# Side-chain chemistry at a nanobody–ferredoxin interface

A surface that sets carboxylates beside nonpolar side chains and exposed backbone poses a chemical problem: a binder must displace water without leaving polar groups unpaired. The site studied here, on a 2Fe-2S ferredoxin from Alphaproteobacteria, combined these features across an acidic helical stretch and neighbouring cysteine-containing loops. All structures and outcomes were computed predictions, and none was confirmed by experiment.

Target sequence: MAKITFVNRDGSETVVDARDGLSVMEVAIDNDVDIEAACEGSLACATCHMVVDSDWYDKLDPPSDEEEDMLDLAFGLTRTSRLTCQIRVSGAIDGLRVKLPDE

Starting nanobody sequence: EVQLVESGGGLVQPGRSLTLSCAASGFIFELGLMTWYRQAPGKQRELVAFIIKRHTNYADSVKGRFTISRDNAKNSIYLQMNSLRPEDTALYYCAARAKTPEDPRRARLYWGQGTQVTVSS

This is the structural model for those sequences.
């Protein structure tokens, strides 16, 4: 279980108690967070991109080389951007904050 | 004016091989995500394989039988399809997710017209 905060583009927050084993992308979709996820987590796109809060970025497992290469295609890329299909829910991420990128 | 032109489709017997090609233009080819999709009649389009820079990935149903490759000098990707089965019958699409000079900050998805592969005795 982990509490995850999604910061929407209008500044509102969607806070979810998420079960282990899901990706953060799957949690976002299940809770109607406005994420495109065009490749449904297959890592064949960069549309599950979110900006990770700076307090959390270094606590996550680092992205693979494949994720980093795919992130180069993301719109609104920042220093703390991740593909949320690559982040698994566990107690280690309890309190995670992510923000939807600008359109 | 991104253009993707597939070729190499055809009718083949089960167990045989076929190579698909996709020639691309209108973007910096080596930076694009290049993907093969397929769509069988009455089914949803499904990912077959992709290549981004040196990284490749495959659908489980084709691992060990299909190989995607990229030739940056020819602005082309290929799909080598070995040990073909009737369930591989589909319209195969080349797709690119790429940034272009016209929109250099947002990668967009572009599709080719498709090439038909039919595996039948």

Numbering was sequential along each chain and followed no antibody scheme. Each trial was made on the running best and compared with it, and substitutions were carried forward only where stated.

## The cysteine-containing loop and its surroundings

Trial 1 changed the binder's isoleucine 52 to phenylalanine, asparagine 57 to arginine and arginine 97 to phenylalanine. It ranked better and became the running best. Phe52 kept the contacts with target Asp69 and Met70 and also reached Leu73. Arg57 formed a salt bridge with target Glu66, which asparagine had only grazed. Phe97 extended from target Cys45 onto Ala46, Thr47 and Leu73, and binder Arg106 paired with target Glu36. Broader nonpolar coverage and charge pairing plausibly both helped, but their shares could not be separated.

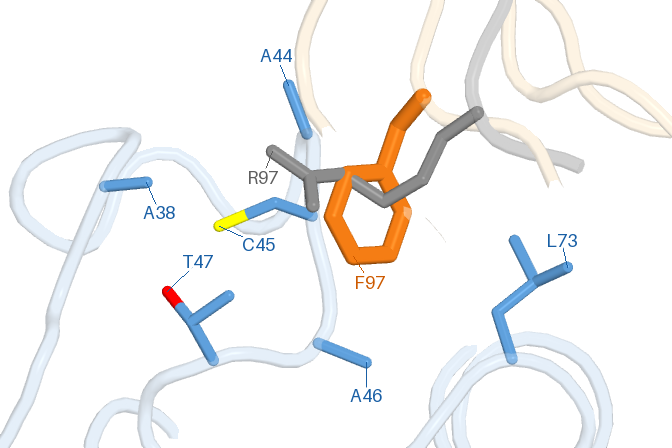
Arginine 97 to phenylalanine, with the old side chain gray, the new one orange and target residues, including Cys45, Thr47 and Leu73, blue. Throughout, dashed lines are the polar contacts of just the one model drawn; only those that persist from model to model count as bonds in the text.

In trial 2, phenylalanine 97 to asparagine with leucine 109 to histidine was predicted to weaken binding. Asn97 only skimmed the patch that the ring had covered, whereas His109 lay against target Ala38 as leucine had. Binder Arg54 gained a salt bridge to target Asp69, and binder Arg106 lost its own. The lost ring packing seemed the likelier cause, though it was not isolated.

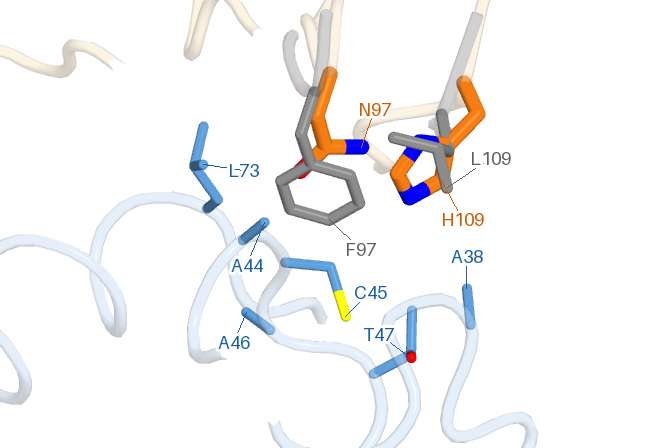
Phenylalanine 97 to asparagine and leucine 109 to histidine, near target Ala38, Cys45 and Leu73.

Trial 3 combined lysine 53 to arginine with leucine 109 to tyrosine; predicted affinity was higher, and both were kept. Arg53 preserved the salt bridges to target Asp69 and Asp72 and added packing against the latter. Tyr109 reached beyond target Ala38 to Cys45 and hydrogen-bonded to the Ala44 backbone, which a leucine side chain cannot do. Either gain may have outweighed the loss of the salt bridge between binder Arg106 and target Glu36.

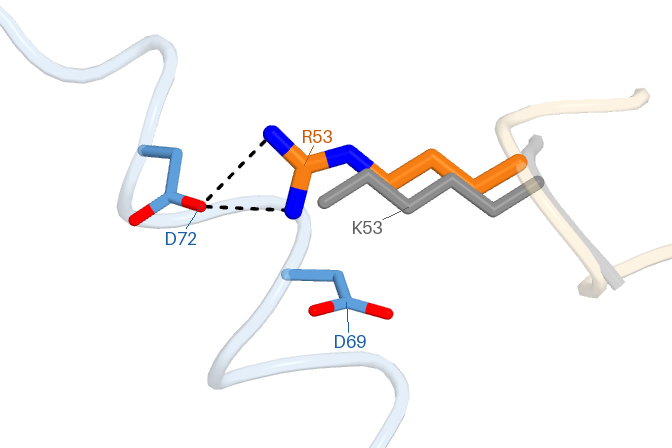
Lysine 53 to arginine, beside target Asp69 and Asp72.

Leucine 33 to serine, in trial 4, was predicted to stabilize the complex and was carried forward. Leucine had rested against target Ala44, Met70 and Leu73; serine instead hydrogen-bonded to the Ala44 backbone. Binder Tyr37 and Arg57 gained hydrogen bonds to target Ser42, and binder Arg45 paired with target Glu40. The binder gave up the Tyr109 hydrogen bond and some packing by Phe50 and Arg105. A smaller residue may have let the target loop settle against more polar partners.

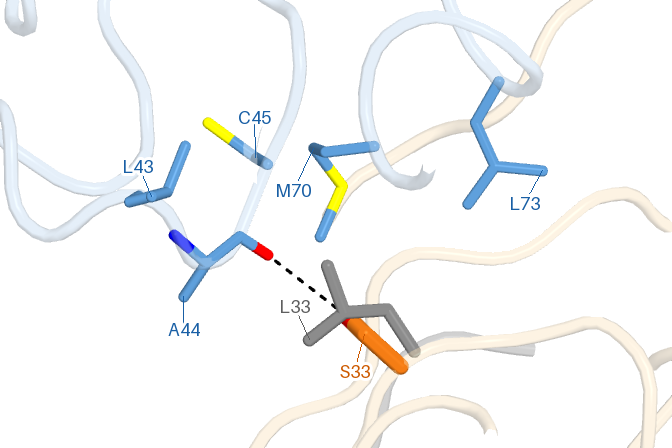
Leucine 33 to serine, facing target Ala44, Met70 and Leu73.

## The helical face and its rim

Trial 5, phenylalanine 50 to leucine, was predicted to be tolerated, with no gain. Leucine kept contact with target Ala44 but not Glu66 or Met70. Binder Ser33 traded its hydrogen bond for contact with target Met70, and binder Arg45 lost its salt bridge. The contacts did not explain why these losses cost so little.

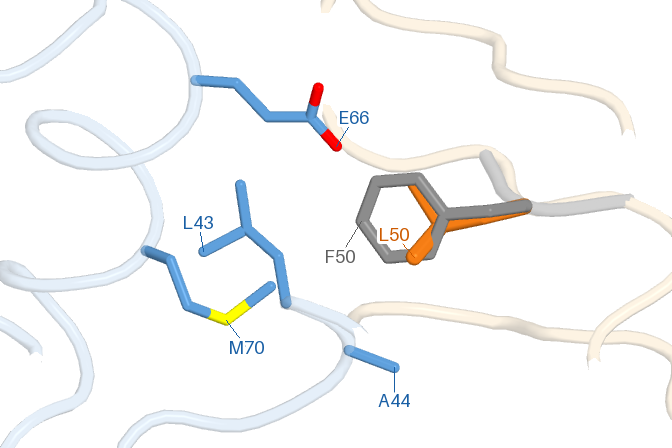
Phenylalanine 50 to leucine, near target Ala44, Glu66 and Met70.

Histidine 55 to isoleucine ranked worse in trial 6. Histidine had lain along target Asp65, Glu66 and Asp69, hydrogen-bonding to the last. Isoleucine touched only Glu66, and binder Arg53 lost its packing against target Asp69. A hydrocarbon side chain probably suited this cluster poorly because it offered the carboxylates no hydrogen-bond donor.

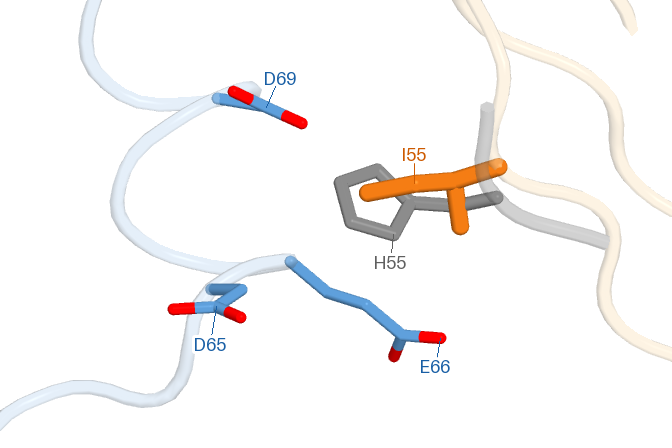
Histidine 55 to isoleucine, beside target Asp65, Glu66 and Asp69.

In trial 7, phenylalanine 52 to valine was predicted to be severely damaging. The ring had spanned target Asp69, Met70 and Leu73, but valine reached only Met70, and binder Arg53 no longer rested against target Asp72. The short, branched side chain apparently could not cover the nonpolar face of the helix.

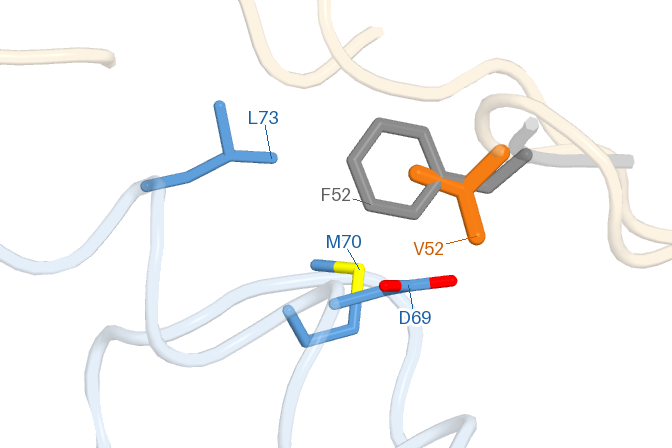
Phenylalanine 52 to valine, facing target Asp69, Met70 and Leu73.

Trial 8 changed phenylalanine 97 to glycine and was predicted to destabilize the complex. In the running best, the ring had linked Cys45, Ala46 and Thr47 of the target loop with Met70 and Leu73 of the helix. Glycine merely brushed Leu73 and probably left a gap. New contacts from binder Arg105 and Ala107 to target Phe75 and Leu73, respectively, appeared insufficient to compensate.

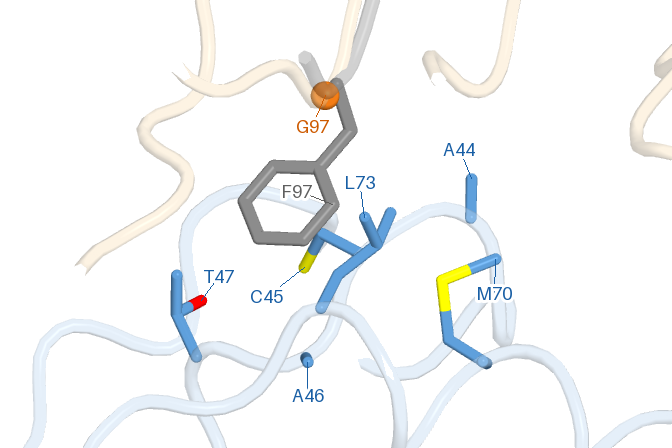
Phenylalanine 97 to glycine, among target Cys45, Ala46, Thr47, Met70 and Leu73.

Arginine 105 to tryptophan left predicted affinity essentially unchanged in trial 9. Both side chains made only glancing contact with target Phe75, suggesting that the position was too peripheral for charge or aromatic surface to matter.

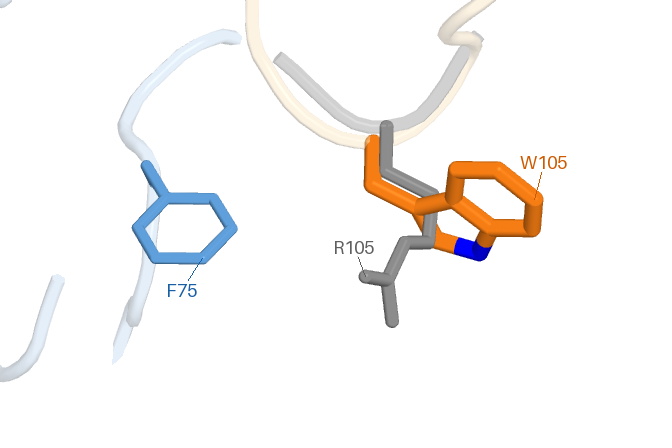
Arginine 105 to tryptophan, near target Phe75.

Trial 10 paired histidine 55 to arginine with lysine 99 to histidine and ranked level with the running best. Arg55 covered the same acidic target residues as histidine, replacing the hydrogen bond to Asp69 with a salt bridge, while binder Arg53 lost packing there. Binder position 99 remained marginal. One polar partner for the carboxylates seemed to have replaced another without net benefit.

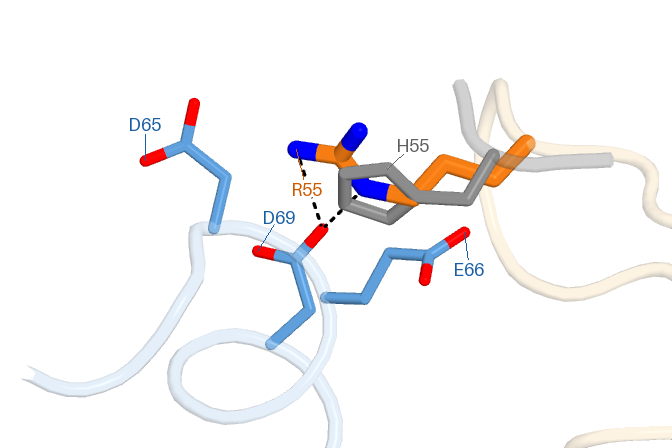
Histidine 55 to arginine, beside target Asp65, Glu66 and Asp69.

## The junction of loop and helix

Trial 11 changed phenylalanine 50 to glutamine, phenylalanine 52 to tryptophan and arginine 57 to lysine, and predicted affinity was lower. Gln50 and Trp52 hydrogen-bonded to the backbone of target Leu43 and Glu66, respectively, but glutamine lost target Glu66 and Met70, and tryptophan lost Leu73. Lys57 kept only the bond to the target Ser42 backbone. Binder Ser33, Tyr37 and Arg45 also lost their polar links. The new bonds apparently did not repay this disruption, which could not be assigned to any single substitution.

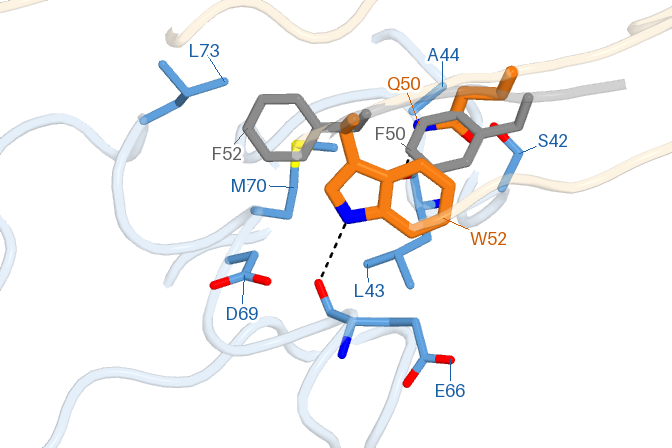
Phenylalanine 52 to tryptophan and phenylalanine 50 to glutamine, near target Leu43, Glu66 and Met70.

In trial 12, phenylalanine 52 to isoleucine, arginine 57 to asparagine and tyrosine 109 to leucine were together predicted to weaken binding. Ile52 fell short of target Leu73, Asn57 had no persistent partner, and Leu109 kept target Ala38 and Cys39 but lost Ala44 and Cys45. Nearby, binder Phe50 shifted from target Ala44 and Met70 to Leu43. The shorter side chains probably covered both loop and helix less fully.

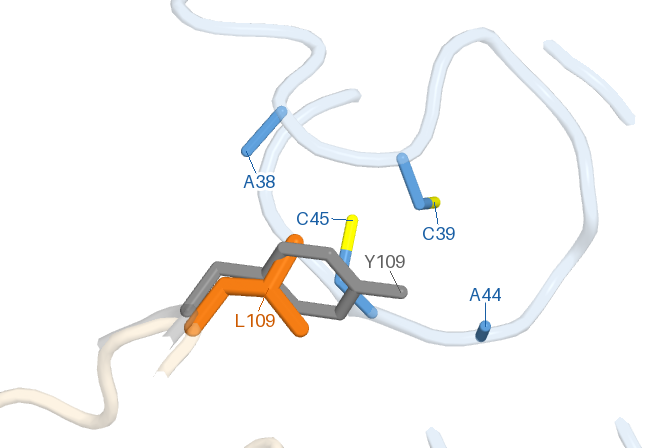
Tyrosine 109 to leucine, beside target Ala38, Cys39, Ala44 and Cys45.

Arginine 57 to tyrosine was predicted to be damaging in trial 13. Arginine had hydrogen-bonded to the backbone of target Ser42 and Leu43 while pairing with Glu66. Tyrosine held no lasting contact, and binder Tyr37 lost its bond to target Ser42. Bulk alone seemed unable to replace a guanidinium group, which combines positive charge with several donors.

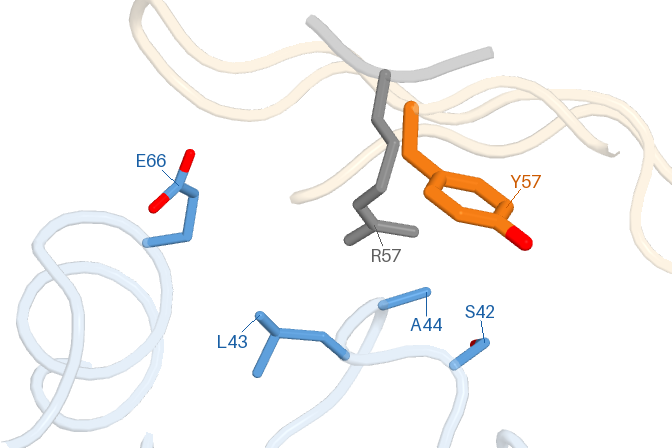
Arginine 57 to tyrosine, near target Ser42, Leu43 and Glu66.

Trial 14, arginine 57 to glutamate with tyrosine 109 to alanine, ranked worse. Glu57 placed a negative charge near target Glu66, where there had been a salt bridge. Ala109 retained only a faint contact with target Ala38, and binder Tyr37 again lost its hydrogen bond. Repulsion and lost loop coverage could each have contributed.

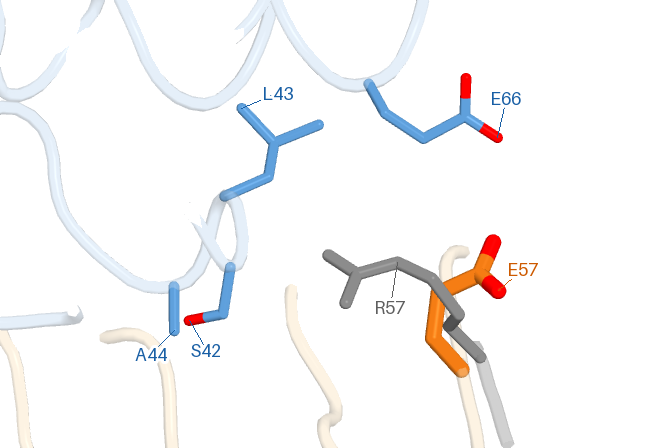
Arginine 57 to glutamate, near target Ser42, Leu43 and Glu66.

With phenylalanine 97 to lysine in trial 15, predicted affinity was far lower. The variant could not be placed reliably on the target, so its contacts were unknown. Burying a charge where the ring had met target Cys45, Met70 and Leu73 would plausibly cost more than leaving the space empty, as glycine had.

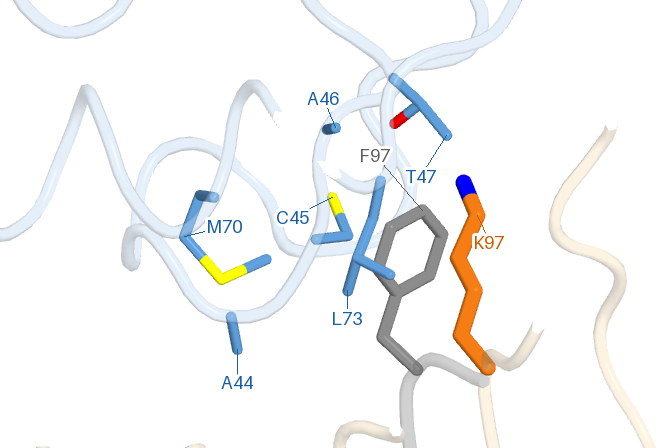
Phenylalanine 97 to lysine, with target Cys45, Ala46, Thr47, Met70 and Leu73.

Trial 16 changed arginine 57 to asparagine alone and was predicted to destabilize the complex. The links from this position to target Ser42, Leu43 and Glu66 disappeared, with no changes elsewhere. Although asparagine can donate hydrogen bonds, it lacked the charge and probably the reach to join loop and helix.

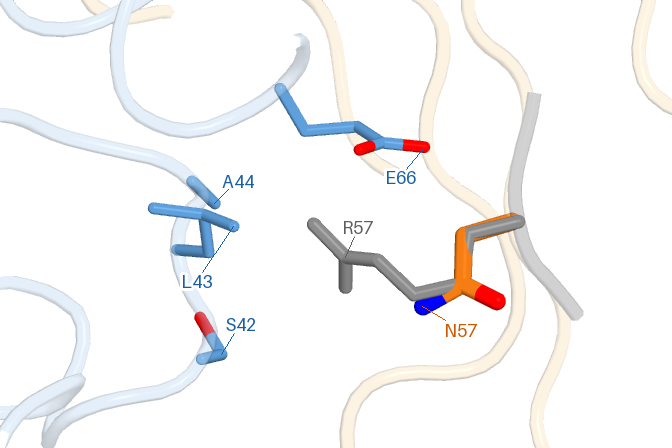
Arginine 57 to asparagine, near target Ser42, Leu43 and Glu66.

In trial 17, histidine 55 to arginine, arginine 57 to asparagine and tyrosine 109 to valine together ranked worse. Arg55 formed salt bridges with target Glu66 and Asp69, but Asn57 was disengaged, Val109 touched only target Ala38, and binder Phe50 exchanged target Met70 for Leu43. Charge pairing on the helix apparently did not offset the losses along the loop.

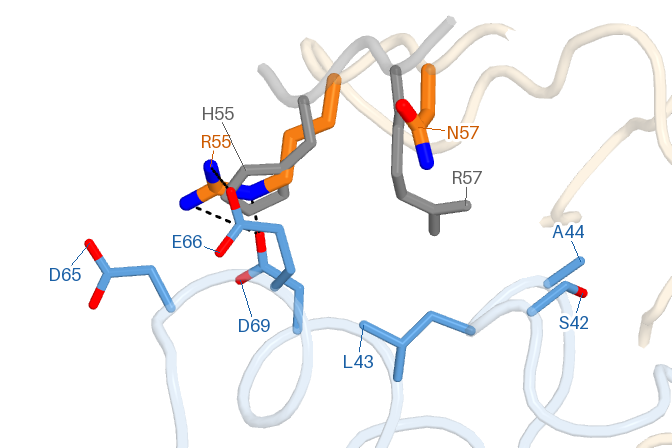
Histidine 55 to arginine and arginine 57 to asparagine, near target Ser42, Asp65, Glu66 and Asp69.

Arginine 57 to asparagine with tyrosine 109 to leucine was predicted to be neutral in trial 18. Asn57 again lost arginine's contacts, and Leu109 gave up target Ala44 and Cys45. The contacts did not explain why the pair was tolerated when the asparagine alone was not. Trial 12 had differed only by also carrying Ile52, which pointed to a contribution from binder Phe52.

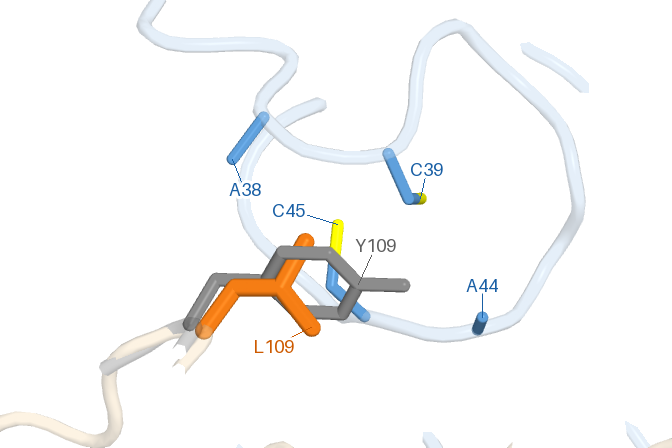
Tyrosine 109 to leucine, facing target Ala38, Cys39, Ala44 and Cys45.

Trial 19, serine 33 to glycine, ranked about the same, and serine was retained. Glycine lost the hydrogen bond to the target Ala44 backbone and only grazed Leu73. This suggested that serine's earlier advantage came more from removing leucine's bulk than from adding a hydroxyl.

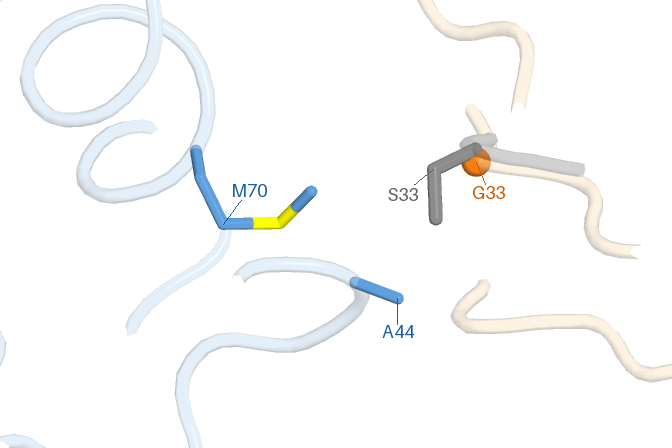
Serine 33 to glycine, near target Ala44 and Met70.

## The whole interface

The best design overall emerged from trial 4 and ranked far better than the start, with a confidently predicted interface. Its new residues were Ser33, Phe52, Arg53, Arg57, Phe97 and Tyr109.

Final sequence: EVQLVESGGGLVQPGRSLTLSCAASGFIFELGSMTWYRQAPGKQRELVAFIFRRHTRYADSVKGRFTISRDNAKNSIYLQMNSLRPEDTALYYCAAFAKTPEDPRRARYYWGQGTQVTVSS

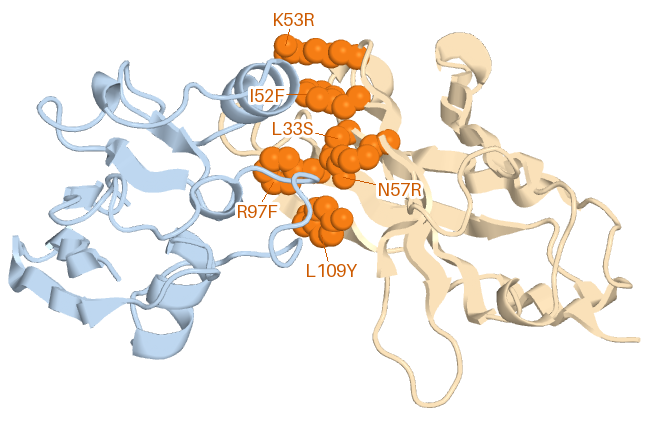
The final complex, with the target pale blue, the binder pale orange and side chains that differ from the start as orange spheres.

The predictions favored an aromatic centre bordered by hydrogen-bond donors and positive charges. Binder Phe52 covered the target helix at Met70 and Leu73, and binder Phe97 joined that patch to the target loop around Cys45. Beside them, binder position 33 was best kept small, as serine or glycine.

At the border, the predictions favored arginine at binder position 57, linking the target loop backbone to Glu66, although its loss was tolerated in one combination. Binder position 55 suited a donor facing target Asp69, either histidine or apparently arginine. Binder Arg53 and Tyr109 were predicted to be advantageous together, but neither was shown to be essential. Binder position 50 accepted leucine, and positions 99 and 105 appeared permissive.

The changes to avoid, according to the predictions, were shrinking the binder's rings at 52 or 97, placing lysine at 97, restoring leucine's bulk at 33 and facing the target's carboxylates with hydrocarbon at 55 or, probably, negative charge at 57.